Substitutions in a nanobody designed against an Amphi-Trp domain-containing protein

The target is a bacterial Amphi-Trp domain-containing protein: MRQAKTSFRHESLQDSKSIQDFLKAISKGLNKGSLQFSDEDGKIVMKPEGLLNVKLTASQDEAKHVIDLRISWQVDDGEIDKKTLTIS

The starting nanobody, numbered sequentially rather than by an antibody scheme: QGQLVESGGGLVQPGGSLRLSCADAGDIFSFSILAWYRQAPGKERELVARIGVGGSTDYADFVKGRFTISRDNAKSTLYLQMNSLKPEDTAMYYCARWPIISADPNNDYWGQGTRVTVSA

All structures and changes in binding described here are computed predictions, not laboratory observations.

Q: Is it worth changing the binder's phenylalanine 31 to aspartate? This CDR1 ring rests against the target's His10, Gln14, Ser18 and Phe22.

A: Probably not. Binding is predicted to fall relative to the parent, meaning the best design so far, and the mutant has no reliable modelled position on the target. Aspartate likely leaves the ring's space unfilled and puts a charge where it is costly to bury. The starting design remains the parent.

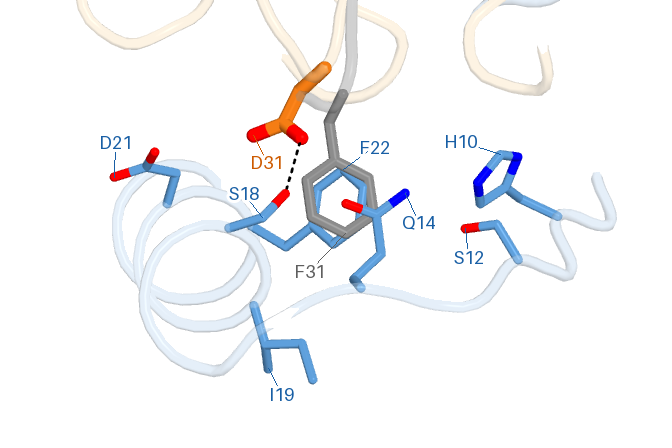
Phenylalanine 31 to aspartate, with the old side chain gray, the new one orange and target residues, including His10, Gln14, Ser18 and Phe22, blue. Throughout, dashed lines are the polar contacts of just the one model drawn; only those that persist from model to model count as bonds in the text.

Q: Would changing asparagine 107 to tyrosine make the nanobody bind less well than the parent? Asn107, in CDR3, has no consistent contact with the target.

A: No, it is predicted to bind about as well. Tyrosine finds no lasting partner either, so its larger surface apparently goes unused. The substitution is not kept.

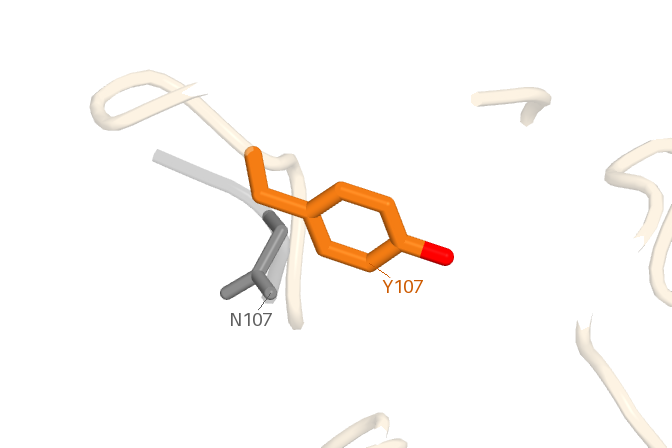
Asparagine 107 to tyrosine, with no target residue near enough to be drawn.

Q: What is the effect of changing isoleucine 100 to tyrosine and proline 105 to serine, both in CDR3? Ile100 nestles against the target's Phe8, His10 and Phe22 and shares a backbone hydrogen bond with its Ser38. Pro105 only grazes target Gln36.

A: Unfavourable: predicted binding suffers, and the parent stays. The mutant cannot be placed with confidence. Tyrosine may be too bulky for the site, or losing proline may loosen the loop, but the effects cannot be separated here.

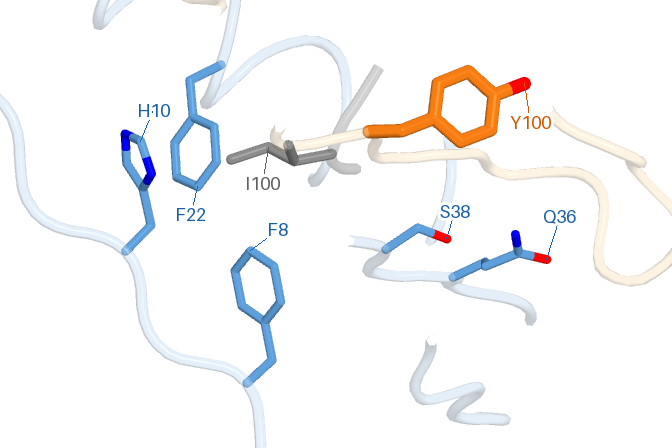
Isoleucine 100 to tyrosine, with target Phe8, His10, Phe22, Gln36 and Ser38.

Q: Does changing isoleucine 33 to asparagine and isoleucine 101 to serine reduce the binder's hold? Ile33, in CDR1, lies against target Asp39. Ile101, in CDR3, sits between the target's helix (Phe22, Ala25, Ile26) and strand (Leu35, Phe37).

A: Yes, the predicted hold is reduced, and neither substitution is kept. No dependable bound arrangement emerges. A small polar serine is a plausible misfit in such a hydrophobic pocket, though the change at position 33 may contribute too.

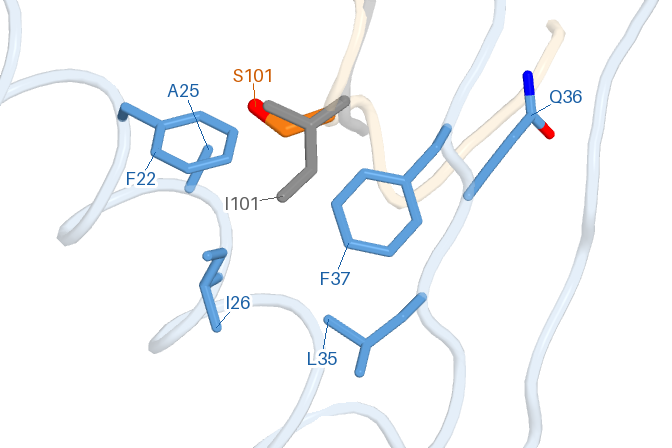
Isoleucine 101 to serine, with target Phe22, Ala25, Ile26, Leu35 and Phe37.

Q: What about valine 53 to asparagine, in CDR2, where the valine leans on target His10? Is that worthwhile?

A: Probably not; binding is expected to fall, so valine stays. The mutant's placement is too uncertain to read contacts from. Asparagine is similar in size but polar, which suggests that a nonpolar surface suits this spot on the histidine.

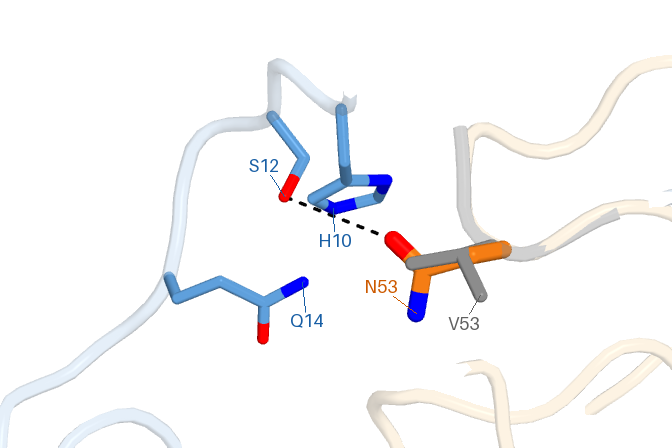
Valine 53 to asparagine, with target His10, Ser12 and Gln14.

Q: Would the serine 30 to glycine mutant bind less well than the parent? This CDR1 serine hydrogen-bonds to target Ser18 and, through its backbone, to target Gln14.

A: No, computed binding is about the same, and the parent is unchanged. Glycine keeps the backbone bond and loses the one to Ser18. That bond seems worth little, perhaps because water can replace it.

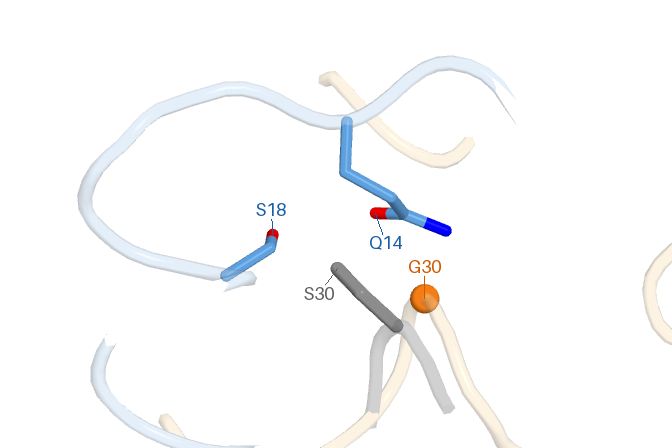
Serine 30 to glycine, with target Gln14 and Ser18.

Q: Characterise the effect of changing tryptophan 98 to leucine together with aspartate 108 to glutamate. Neither of these CDR3 residues is in regular contact with the target in the parent.

A: Favourable: modelled binding improves, and this mutant becomes the parent. Leu98 settles against the target's Arg2 and Ser38, and the binder's Asn107 gains a hydrogen bond to that same serine. Glu108 has no stable contact in this model. The smaller leucine may let the loop sit closer to the target's strand, but neither substitution is tested alone, so the gain belongs to the pair.

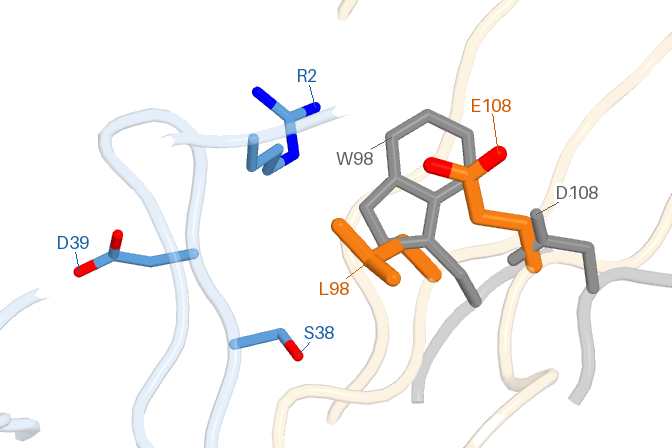
Tryptophan 98 to leucine and aspartate 108 to glutamate, with target Arg2, Ser38 and Asp39.

Q: Does changing isoleucine 101 to tryptophan loosen the binder's hold? The isoleucine occupies the pocket lined by target Phe22, Ala25, Ile26, Leu35 and Phe37.

A: Yes, the predicted hold is far weaker, and isoleucine is retained. Modelling yields no convincing complex. Tryptophan is also hydrophobic, so the likely trouble is size and shape: its rigid double ring may not fit between helix and strand.

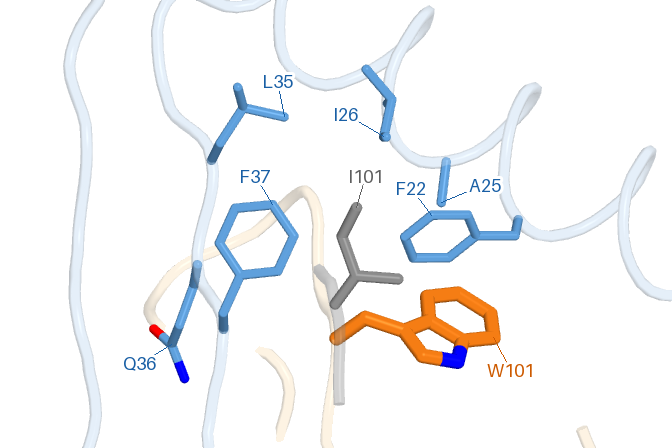
Isoleucine 101 to tryptophan, with target Phe22, Ala25, Ile26, Leu35 and Phe37.

Q: Is aspartate 104 to threonine worth making? This CDR3 aspartate forms a salt bridge with target Lys32.

A: Not for binding; little change is expected, and the parent stays. Threonine gives up the salt bridge and only brushes target Lys32 and Gln36. Elsewhere, the binder's Asp27 no longer sits close to the like-charged target Asp21. These effects may offset each other, or the bridge may simply contribute little.

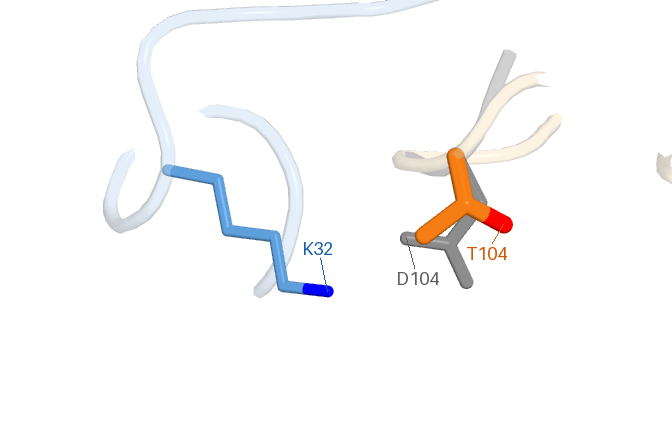
Aspartate 104 to threonine, with target Lys32.

Q: Would the aspartate 27 to histidine mutant bind less well than the parent? Asp27, in CDR1, holds its negative charge near that of target Asp21.

A: No, about as well, according to the prediction, and it is not carried forward. Histidine removes the pairing of like charges but makes only glancing contact with Asp21. The repulsion is probably mild to begin with.

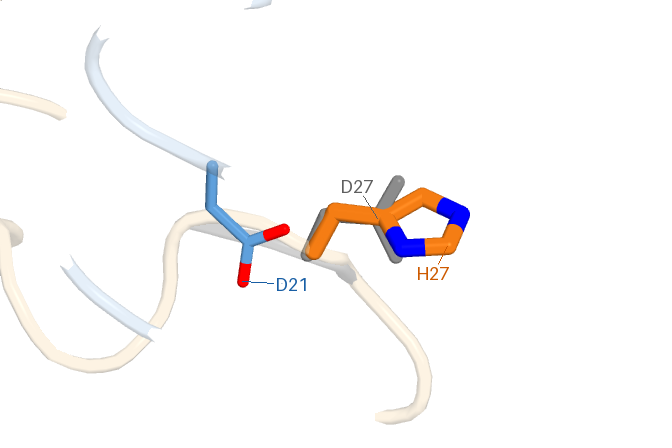
Aspartate 27 to histidine, with target Asp21.

Q: How does changing phenylalanine 31 to tryptophan affect binding? The parent's ring lies against target His10, Gln14, Ser18 and Phe22.

A: Favourably: predicted binding improves, making this the new parent. Trp31 covers the same residues and adds hydrogen bonding to target Ser18, including its backbone. Meanwhile the binder's Ser30 loses its bond to Ser18, Ile33 loses a contact with target Glu40, and Asp27 is no longer close to target Asp21. The likely advantage is that tryptophan preserves aromatic packing while offering a ring NH, a donor that phenylalanine lacks.

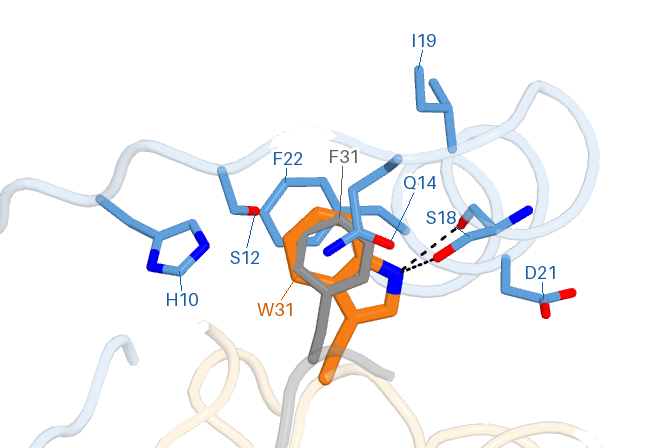
Phenylalanine 31 to tryptophan, with target His10, Gln14, Ser18 and Phe22.

Q: Does changing glycine 52 to arginine reduce how well the binder holds on? This CDR2 glycine makes no sustained contact with the target.

A: No, the hold is predicted to become firmer, and the mutant takes over as parent. Arg52 lies along target Glu40 and forms a salt bridge with it. A long, positive side chain can reach an acid that glycine cannot, which probably outweighs the binder's Asp58 now also sitting near Glu40.

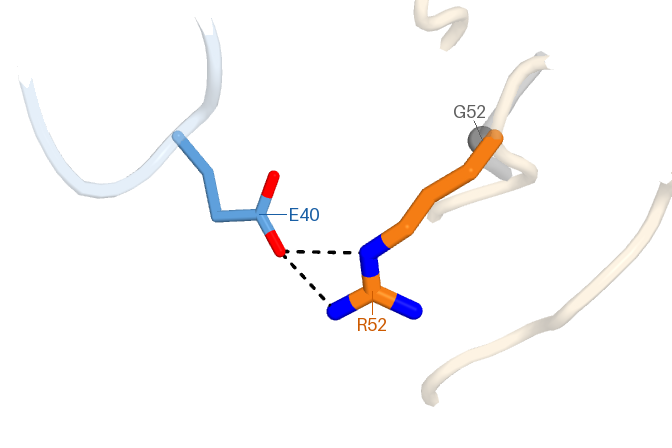
Glycine 52 to arginine, with target Glu40.

Q: Is it worth returning tryptophan 31 to phenylalanine? In the current parent, Trp31 rests on target Gln14, Ser18 and Phe22 and hydrogen-bonds to Ser18.

A: Probably not; a fall in binding is predicted, so tryptophan stays. Phenylalanine touches those residues and target His10 as well, but loses the hydrogen bonding. This supports the idea that tryptophan's donor, perhaps with its larger face, matters with or without the binder's Arg52.

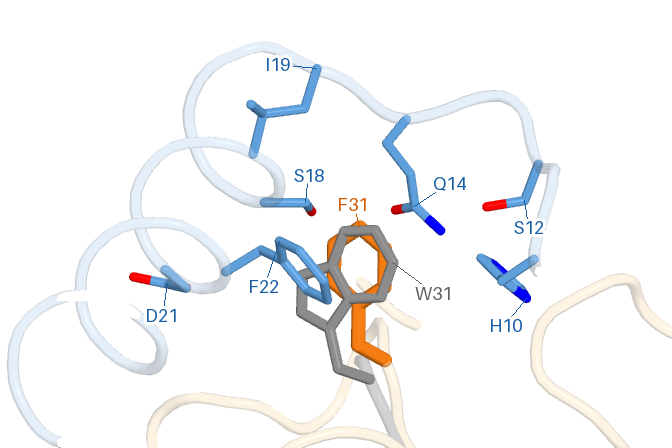
Tryptophan 31 to phenylalanine, with target His10, Gln14, Ser18 and Phe22.

Q: Would a mutant combining tryptophan 31 to phenylalanine with aspartate 104 to glutamate bind less well than the parent? Trp31 packs and hydrogen-bonds around target Ser18, while Asp104 now only skims target Lys32 and Gln36.

A: Yes, it is expected to bind less well, and both substitutions are dropped. The longer Glu104 makes a salt bridge with Lys32, while Phe31 again packs without hydrogen bonding. Since phenylalanine alone also lowers predicted binding, the bridge seems unable to make up for it.

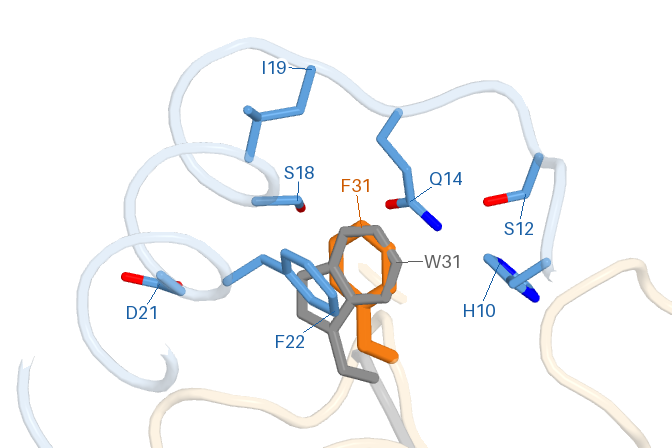
Tryptophan 31 to phenylalanine in the double mutant, with target His10, Gln14, Ser18 and Phe22.

Q: Characterise the effect of changing tryptophan 31 to leucine and isoleucine 100 to glutamine. Both parent residues touch target Phe22; Trp31 also meets the target's Gln14 and Ser18, and Ile100 its Phe8, His10 and Ser38.

A: Strongly unfavourable: computed binding suffers greatly, and the parent stands. Leu31 contacts target Asp21 and Phe22, with no bond to Ser18. Gln100 keeps the Phe8 contact and the backbone bond to Ser38, and hydrogen-bonds to His10, but leaves Phe22.

Other binder residues shift too. Ser30 gains a hydrogen bond to target Asp21 and Val53 reaches Phe22, while Arg52 and Ile101 lose their packing against target Glu40 and Leu35, respectively. Disturbing neighbouring parts of the hydrophobic core at once may unsettle the whole interface.

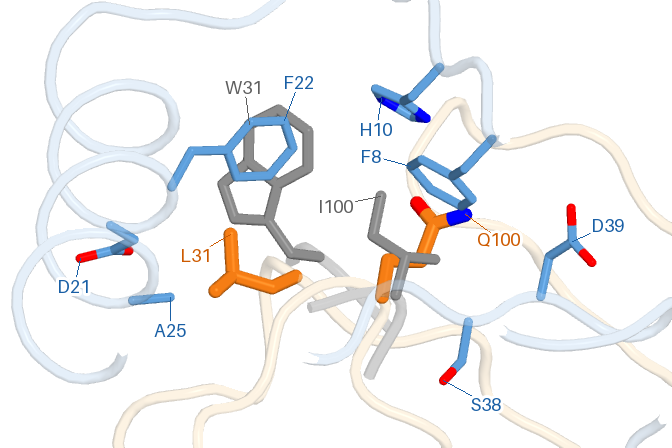
Isoleucine 100 to glutamine and tryptophan 31 to leucine, with target Phe8, His10, Asp21, Phe22 and Ser38.

Q: Does changing serine 30 to threonine weaken the binder's hold? In this parent, Ser30 once again hydrogen-bonds to target Ser18.

A: No, the modelled hold is essentially unaffected, and serine stays. Threonine makes only faint contact with target Gln14 and Ser18. As with glycine, the side-chain hydrogen bond appears dispensable.

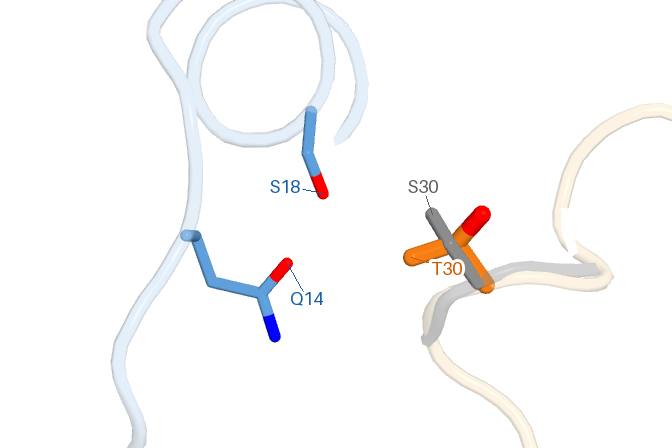
Serine 30 to threonine, with target Gln14 and Ser18.

Q: Is isoleucine 100 to glutamine worthwhile on its own? The isoleucine fits against target Phe8, His10 and Phe22, with its backbone bonded to that of target Ser38.

A: Probably not; binding is predicted to fall, and the substitution is not kept. Glutamine retains the backbone bond and the Phe8 contact but loses His10 and Phe22, so lost nonpolar packing is the likely cost. The drop is smaller than when Leu31 accompanies it, implying that the leucine adds harm of its own.

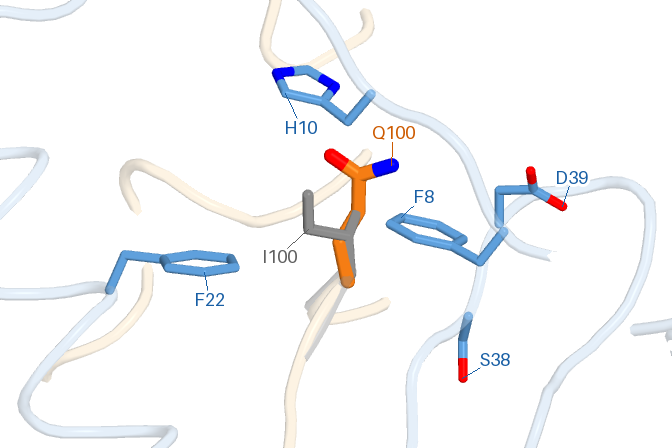
Isoleucine 100 to glutamine, with target Phe8, His10, Phe22 and Ser38.

The best design in the series carries phenylalanine 31 to tryptophan, glycine 52 to arginine, tryptophan 98 to leucine and aspartate 108 to glutamate. It is predicted to bind far better than the starting nanobody, with moderate confidence in the modelled interface.

Its sequence: QGQLVESGGGLVQPGGSLRLSCADAGDIFSWSILAWYRQAPGKERELVARIRVGGSTDYADFVKGRFTISRDNAKSTLYLQMNSLKPEDTAMYYCARLPIISADPNNEYWGQGTRVTVSA

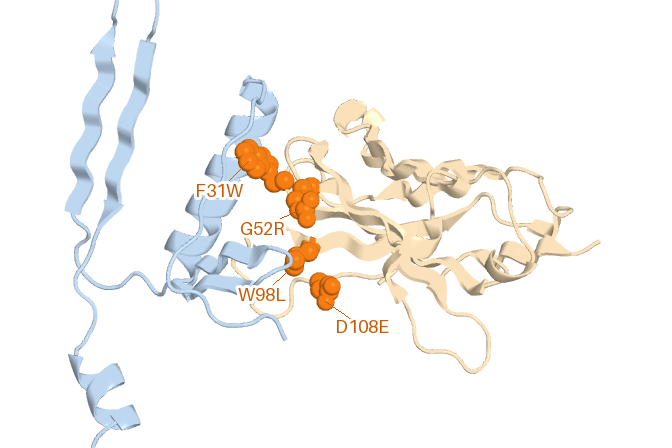
The whole final complex, with the target pale blue, the binder pale orange and the side chains that differ from the start as orange spheres.

Against this target, the predictions favour a binder that surrounds target Phe22 with well-fitted hydrophobic side chains. Tryptophan does best of those tried at binder position 31, where it both packs and hydrogen-bonds to target Ser18. Isoleucine suits position 100, against the target's Phe8 and His10, and position 101, in the pocket between helix and strand. The backbones of binder Ile100 and Ser102 pair with that strand at Ser38 and Gln36, and nonpolar Val53 covers target His10.

Around this core, the predictions favour arginine at binder position 52, opposite target Glu40, and the pairing of Leu98 with Glu108. In the final model, that leucine touches target Arg2, Ser38 and Asp39, and the glutamate forms a salt bridge with Arg2. The single substitutions tried at binder positions 27, 30, 104 and 107 make little predicted difference. The choices the predictions argue against are a smaller or charged residue at 31, a polar amide at 53 or 100, and a bulky ring at 101. Tyrosine at 100 and serine at 101 also look unpromising, although each is tested only alongside another substitution.